The target is a C-methyltransferase domain-containing protein, possibly a single domain of it: MKPSIYSTFGRNVRRAKAELSEFITDQIKNGKTVYVYGASTRGNTILQYCRLDHRLIKKATDANPEKWGLRTPGTEIPIVSKEEARRDNPDFFLVLPHHFLKEITREEEKYLESGGKFIVPLPRFQVLETN

The starting nanobody, numbered sequentially along its chain, is: QVQLQESGGGLVQAGGSLRLSCAASAAIVRIIGMGWYRQAPGKERAAAAAAAAGRRRAAADSVKGRFTISRDNAKNTVYLQMNSLKPEDTAVYYCAAGDDSPPGSSYWGQGTQVTVSS

Co-folded model of the target and the binder:
Amino acid sequence: MKPSIYSTFGRNVRRAKAELSEFITDQIKNGKTVYVYGASTRGNTILQYCRLDHRLIKKATDANPEKWGLRTPGTEIPIVSKEEARRDNPDFFLVLPHHFLKEITREEEKYLESGGKFIVPLPRFQVLETN
Amino acid sequence: QVQLQESGGGLVQAGGSLRLSCAASAAIVRIIGMGWYRQAPGKERAAAAAAAAGRRRAAADSVKGRFTISRDNAKNTVYLQMNSLKPEDTAVYYCAAGDDSPPGSSYWGQGTQVTVSS
């Protein structure tokens, strides 16, 4: 039996859940807003596992217009255009497609320069901002 | 840079019909979705109808049965057929398109005004 790889994965996932959930809940209590960035199938697994639903996160962005007006599966977050989300100017974007963080940072340069911040849950929880 | 161009808007009497067209520029490499959206004065932008590849999304109850979307994939063009128009359909109608390149990009047209007189 090789339990070390499975127990390491389980601990990392549990740590990410705790850190992410605690941070977002605290920010919401302090009147901050958090929107999901990237309502893809892979990102929805993170939302479901962390129980991050419409009660905490009011909108999720996606580039595909055919998703706008739908809701994230299991978490019921309304899906909107990137343009709508930018106009709302949330305090944070929760960046679920972390593999594309460089591209997302470039695309959202104005949001970051205006004081917006990214929450990046994986591979390690971090909060990114300009400067 | 992808550009979307709407056409076919205008003034029409209640009960009339209009057909809107939206052509995407040839620069789009991967268009995965196109649809029509409208914004009435003082209101949020809402779906008038949307297209998925070979599948219709549920339209808002106020336009169900009256608006039909069709798509010519070879031309990257989407059409919105609007029948039995009502004054509450008065709005700026926007075409939107997305590509599925990670992280994905969305594009909007500049809009076309539809005005339905009573």

All structures and binding effects described here are computed, and none has been measured.

The first trial combines Gly33Ser in CDR1, Ala51Gly in CDR2 and Pro102Ser in CDR3. Gly33 grazes the target's Asn64 and Pro65, Ala51 grazes its Glu66, and Pro102 rests against its Phe100. The variant ranks lower than the starting nanobody, which remains the working design. No reliable pose emerges. Losing a proline against an aromatic ring may matter, but the three changes cannot be separated.

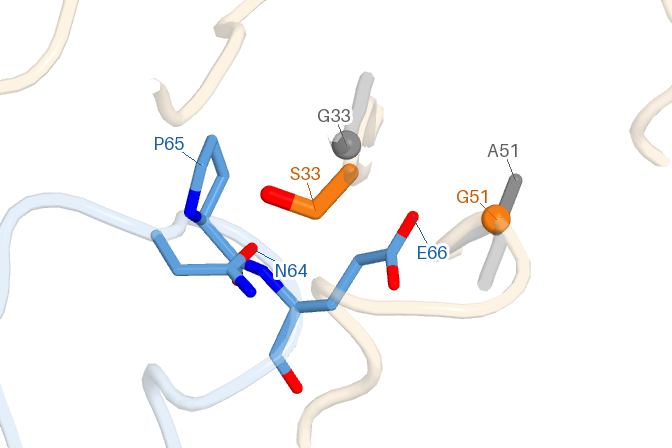
Gly33Ser and Ala51Gly overlaid on the earlier pose near target Asn64, Pro65 and Glu66, with old side chains gray, new ones orange and target residues blue. The close-ups each come from a single predicted structure, whose polar contacts are dashed; some don't hold up in repeat predictions, and the text doesn't count them.

Arg57Trp in CDR2 comes next, with Ala97Met in CDR3. Arg57 hydrogen-bonds to the backbone of target Glu66 and Trp68 and lies against target Leu70, while Ala97 only brushes target Pro65. Computed binding goes down, and the complex cannot be placed with confidence. Tryptophan lacks arginine's flexible reach and multiple hydrogen-bond donors, a plausible cost, though the methionine may contribute.

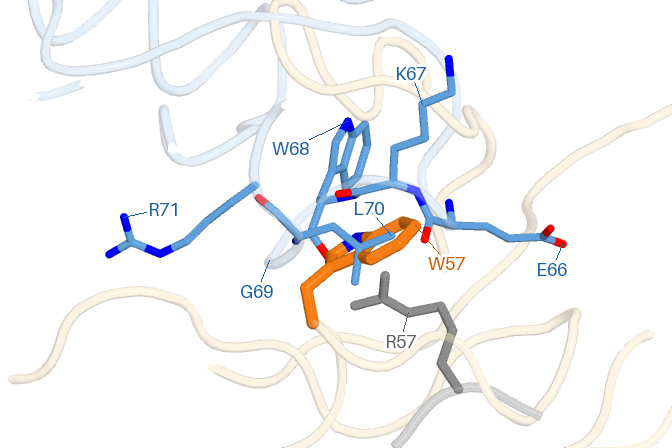
Arg57Trp overlaid on the earlier pose beside target Glu66, Trp68 and Leu70.

Ile32Asp alters a CDR1 residue that packs against the target's Asn64. It comes out behind in the prediction, with no dependable pose. Aspartate probably gives up nonpolar contact while bringing a negative charge near target Glu66.

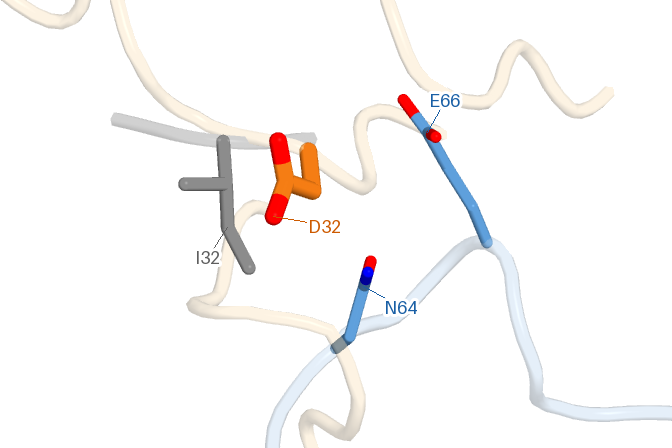
Ile32Asp overlaid on the earlier pose near target Asn64 and Glu66.

In CDR2, Ala52Asp replaces a residue that both packs on target Glu66 and hydrogen-bonds to it through the backbone. Predicted affinity is lower. The binding geometry is uncertain, but repulsion between neighbouring carboxylates is a likely cause.

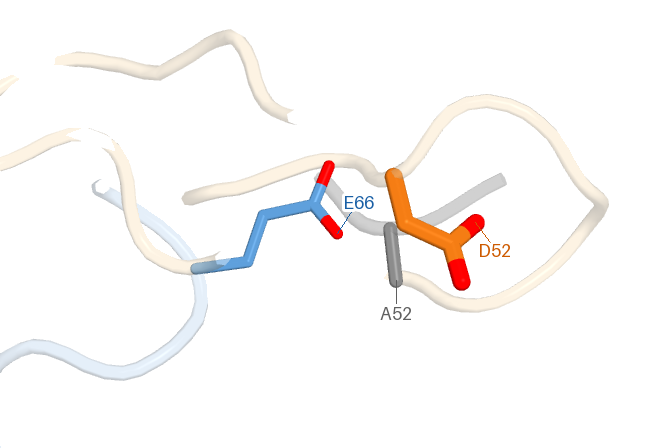
Ala52Asp overlaid on the earlier pose beside target Glu66.

Gly33Trp and Pro102Ala revisit the glycine near target Asn64 and Pro65 and the proline on target Phe100. The pair ranks lower and yields no trustworthy pose. An indole may not fit where glycine sat, and alanine offers Phe100 less surface than proline, so either could be responsible.

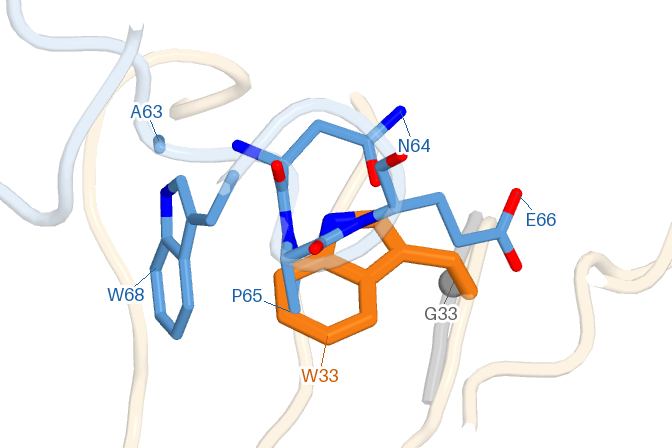
Gly33Trp overlaid on the earlier pose near target Asn64, Pro65 and Glu66.

Gly35Ala adds a methyl group at a CDR1 position with no persistent target contact. The modelled interface improves, and this variant becomes the working design. Ala35 packs against target Pro65, and the backbone of binder Met34 gains a hydrogen bond to target Glu66, although binder Tyr37 and Ala52 stop packing on Pro65 and Glu66, respectively. The methyl seems to fill a small gap beside the proline ring.

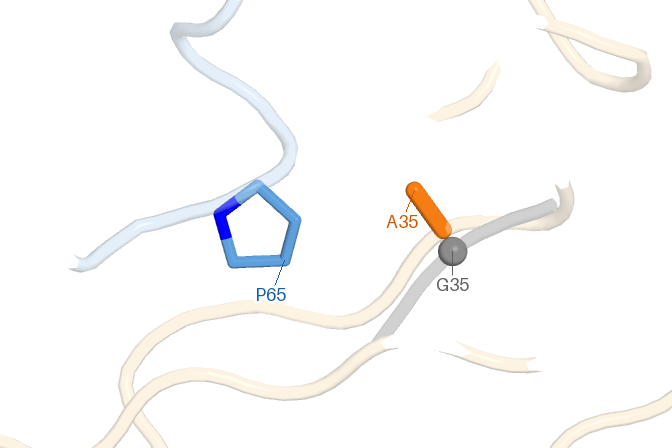
Gly35Ala beside target Pro65.

The following trial makes three changes in CDR3: Asp99Ala, Pro102Leu and Ser105Val. Asp99 and Ser105 lightly touch target Ala63, and Pro102 sits on target Phe100. Computed binding goes down sharply, and no convincing pose is found. Removing two polar groups and a rigid proline may reshape the loop, but no single change can be blamed.

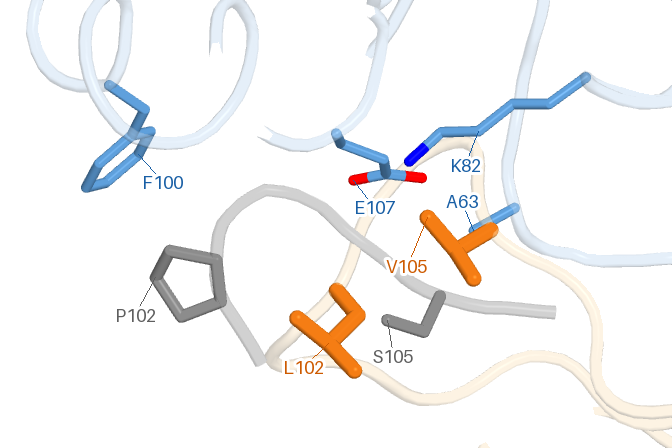
Ser105Val and Pro102Leu overlaid on the earlier pose near target Ala63, Phe100 and Glu107.

Gly33Tyr is tried alone, where the glycine now skims target Asn64, Pro65 and Glu66. This variant ranks far lower, without a reliable pose. Together with the serine and tryptophan variants, it suggests that the position has little room for a side chain or needs glycine's backbone freedom.

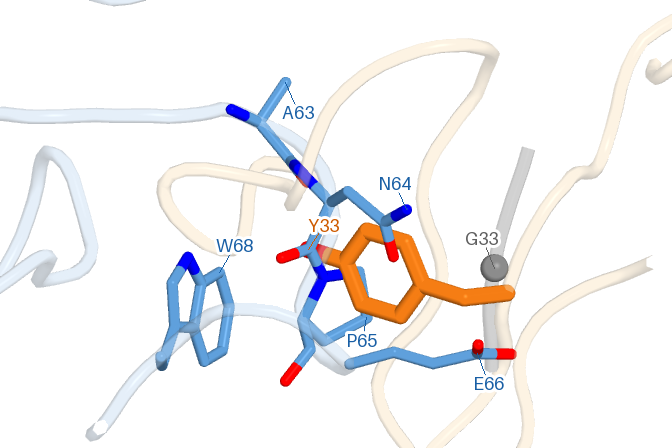
Gly33Tyr overlaid on the earlier pose near target Asn64, Pro65 and Glu66.

Ser105Phe puts an aromatic ring in place of the CDR3 serine that grazes target Ala63. Predicted affinity is much lower, and the nanobody's placement is unresolved. A rigid, nonpolar side chain may be hard to accommodate here, though there are no dependable contacts to confirm this.

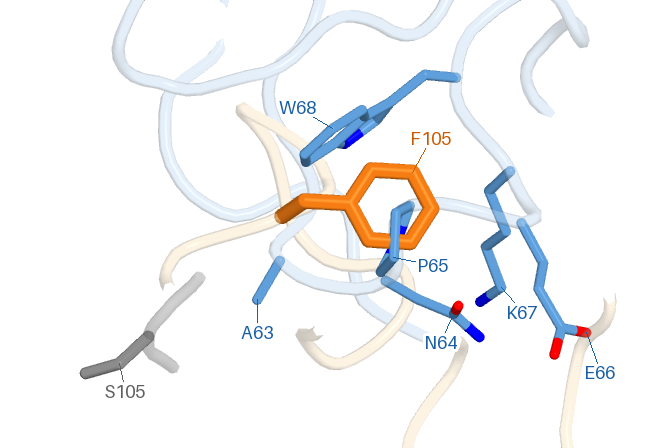
Ser105Phe overlaid on the earlier pose near target Ala63, Asn64 and Trp68.

Pro103Ile is then paired with Ser105Gln. In the working design, Pro103 packs on the target's helical Glu103 and Ile104, and Ser105 has only its faint contact with target Ala63. The pair comes out ahead in the prediction, and both changes are carried forward. Binder Ile103 packs on target Phe100 and Ile104, while Gln105 hydrogen-bonds to target Glu107. A branched hydrocarbon suits that nonpolar patch, and glutamine's amide can reach the carboxylate, so both may contribute.

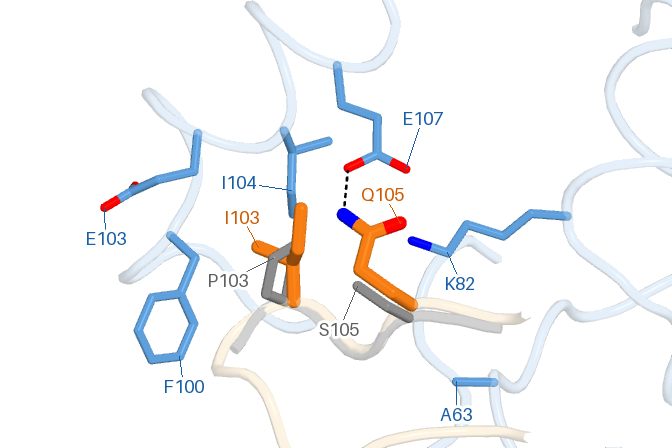
Pro103Ile and Ser105Gln with target Phe100, Glu103, Ile104 and Glu107.

Ile28Lys and Ile31Val in CDR1 accompany Ser106Thr in CDR3. Neither isoleucine has a lasting target contact, whereas Ser106 hydrogen-bonds to the backbone of target Ala63 and packs on target Trp68. Computed binding goes up, and all three changes enter the working design. Thr106 keeps both interactions, and Lys28 and Val31 remain without steady contacts. Binder Ile103 gains a backbone hydrogen bond to target Lys82, but binder Tyr37 loses its bond to the target Pro65 backbone, and binder Ala96 leaves Trp68. Threonine's methyl could steady the loop, but the contacts do not clearly explain the gain.

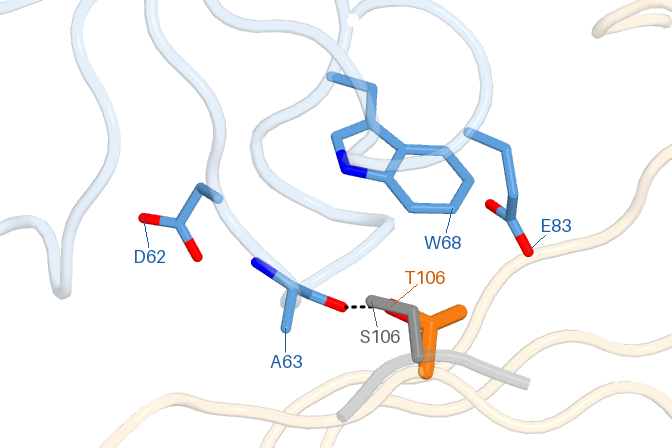
Ser106Thr with target Ala63 and Trp68.

Next come Ile32Lys and, in CDR2, Arg55Leu. Ile32 now only skims target Asn64 and Glu66, and Arg55 has no regular partner on the target. The modelled interface deteriorates. The new residues engage the target no more than the old, but CDR3 contacts change. Binder Asp100 gains a hydrogen bond to target Asn64 and a salt bridge to target Lys67, while approaching the like-charged target Asp62. Binder Ile103 loses its hold on target Lys82 and Ile104, and Gln105 its bond to target Glu107. The cost appears to be indirect.

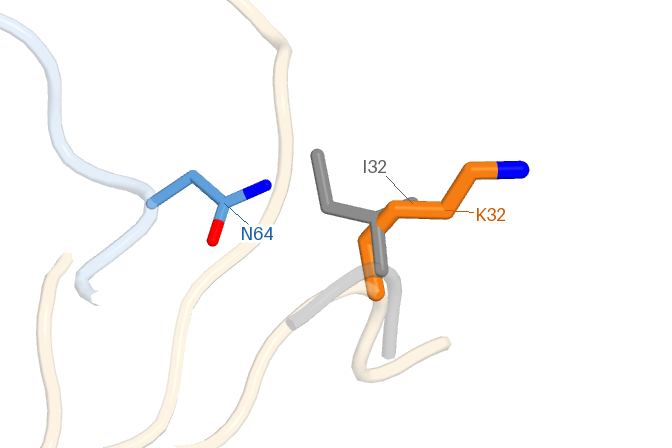
Ile32Lys near target Asn64.

Ile103Ala and Gln105Asn shorten two CDR3 side chains. Binder Ile103 packs on target Phe100, Glu103 and Ile104, with a backbone bond to target Lys82, and Gln105 bonds to target Glu107. The variant falls far behind in the prediction. Ala103 retains only the backbone bond, and Asn105 merely brushes target Ala63 and Glu107. Reach probably matters at both positions, although their shares of the loss are unknown.

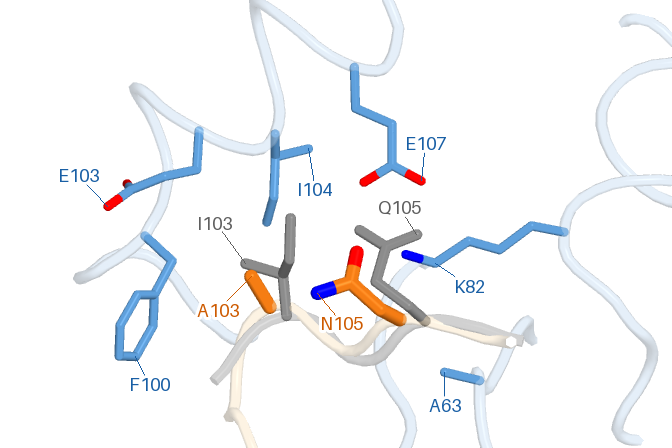
Ile103Ala and Gln105Asn with target Lys82, Phe100, Ile104 and Glu107.

Another trial joins Ile32Lys and Arg55Leu with Ala58Pro in CDR2. Of the residues replaced, only Ile32 touches the target, lightly, at Asn64 and Glu66. Predicted affinity is lower. Lys32 keeps that faint contact, while Leu55 and Pro58 make no steady ones. Binder Asp99 and Asp100 hydrogen-bond to target Asn64, with Asp100 again near target Asp62. Binder Arg57 loses its bond to the target Trp68 backbone, and binder Ile103 lets go of target Lys82 and Ile104. The new bonds apparently do not repay these losses.

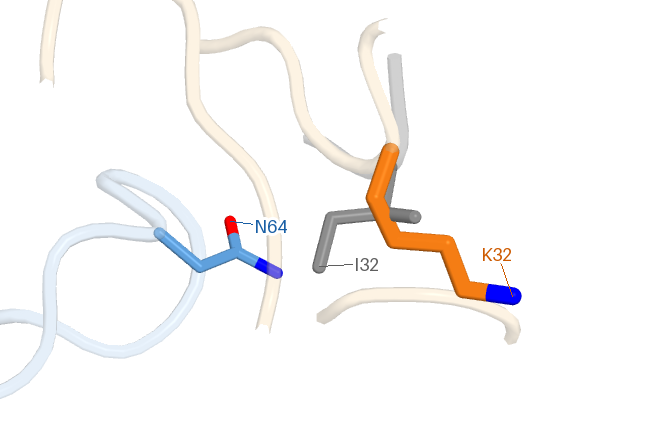
Ile32Lys beside target Asn64.

Thr106Phe replaces the CDR3 residue that hydrogen-bonds to the target Ala63 backbone and leans on target Trp68. It ranks far lower. Phe106 packs against target Ala63, Trp68, Lys82 and Glu83, but the hydrogen bond is gone. Broader contact seems a poor substitute for the small hydroxyl-bearing side chain that serine and threonine both provide.

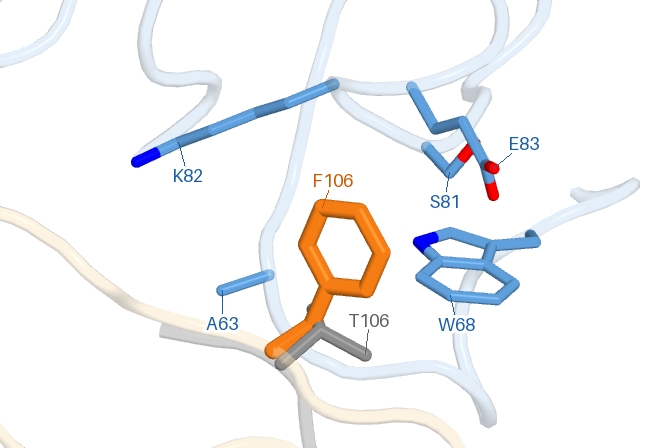
Thr106Phe among target Ala63, Trp68, Lys82 and Glu83.

Ile32Lys and Arg55Leu are also combined with Gly54Glu in CDR2. Ile32 grazes target Asn64 and Glu66, while Gly54 and Arg55 have no sustained contact. Computed binding goes down. The pose shifts, although the new residues add no contacts of their own. Binder Arg56 packs on target Glu66 and bonds to its backbone, and binder Asp99 forms a backbone bond with target Asn64. Binder Arg57 again loses its bond to target Trp68, and binder Ile103 its contacts with target Lys82 and Ile104. The recurring loss at Ile103 implicates the shared changes, without distinguishing between them.

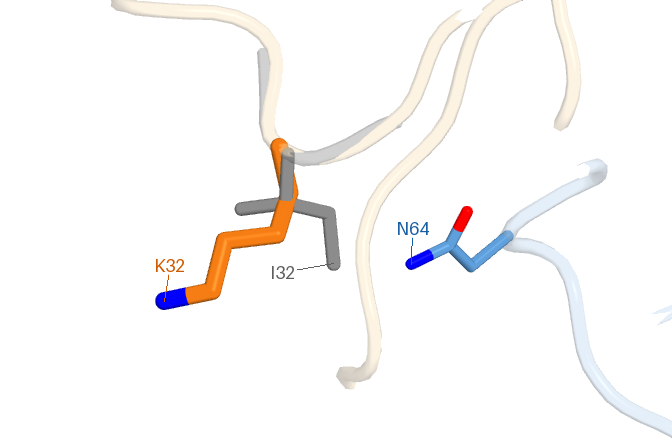
Ile32Lys with target Asn64.

Ala53Glu in CDR2 is tried with Gly98Leu and Thr106Ser in CDR3. Ala53 brushes target Glu66, Gly98 skims target Ala63, Asn64 and Pro65, and Thr106 engages target Ala63 and Trp68. Predicted affinity is much lower, with no credible pose. Serine previously made the same contacts as Thr106, so charge repulsion at position 53 or crowding at 98 is the likelier cause.

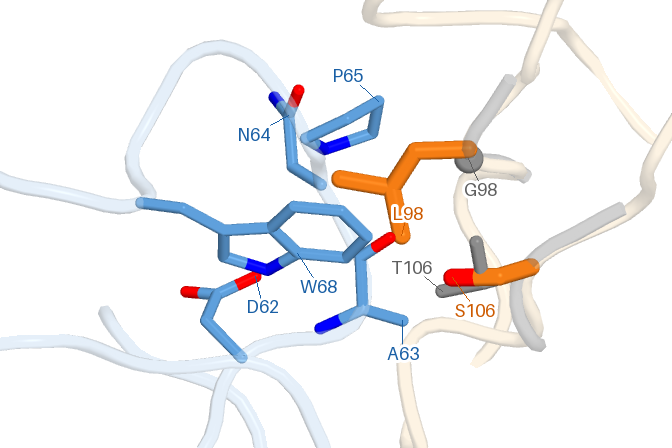
Gly98Leu and Thr106Ser overlaid on the earlier pose near target Ala63, Asn64, Pro65 and Trp68.

Ile103Lys and Gly104Phe alter neighbouring CDR3 residues whose backbones both hydrogen-bond to target Lys82; the isoleucine also packs on target Phe100, Glu103 and Ile104. The modelled interface deteriorates greatly. Lys103 keeps only the packing on Glu103. Phe104 retains its backbone bond and reaches target Pro97, and binder Glu44 gains a salt bridge with target Arg87. Losing isoleucine's nonpolar contacts probably outweighs these additions, though replacing glycine may also strain the loop.

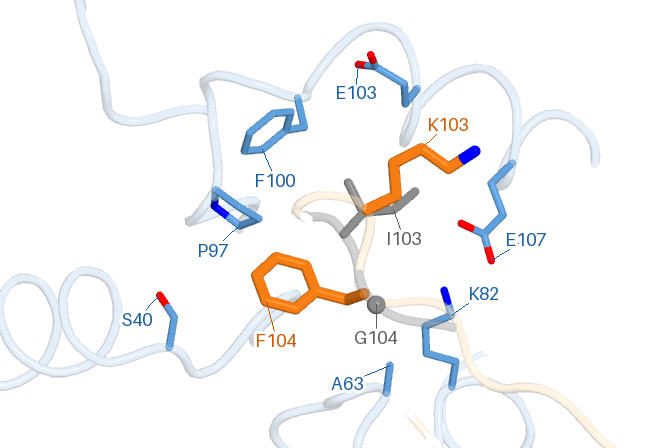
Ile103Lys and Gly104Phe near target Lys82, Pro97, Phe100 and Glu103.

The best design overall carries Ile28Lys, Ile31Val, Gly35Ala, Pro103Ile, Ser105Gln and Ser106Thr. It ranks far higher than the starting nanobody, and its interface is predicted with moderate confidence.

Its sequence is: QVQLQESGGGLVQAGGSLRLSCAASAAKVRVIGMAWYRQAPGKERAAAAAAAAGRRRAAADSVKGRFTISRDNAKNTVYLQMNSLKPEDTAVYYCAAGDDSPIGQTYWGQGTQVTVSS

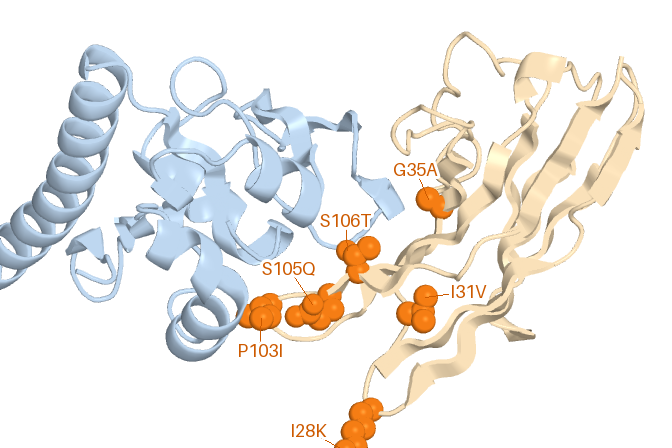
The final complex, with the target pale blue, the binder pale orange and the side chains that differ from the start as orange spheres.

The predictions favor a binder that fits closely around the target's segment from Ala63 to Leu70. Small binder residues, Ala35 and Ala96, meet target Pro65, while framework Tyr37 and Trp108 pack on target Trp68. Binder Arg57 supplies hydrogen bonds to the target backbone, and target Glu66 is met by the binder's Met34 backbone and a salt bridge from its Arg71. Binder position 106 does best with a small hydroxyl-bearing side chain that bonds to the Ala63 backbone.

At the neighbouring patch, the predictions favor binder Pro102 and a branched, nonpolar residue at 103 against target Phe100 and Ile104. The backbone of binder residues 103 and 104 holds target Lys82, and a long polar side chain at 105 reaches target Glu107. They disfavor replacing binder Gly33, placing acidic residues near target Glu66, and putting phenylalanine at 105 or 106. Variants that gain contacts elsewhere but loosen the packing of binder Ile103 consistently rank lower.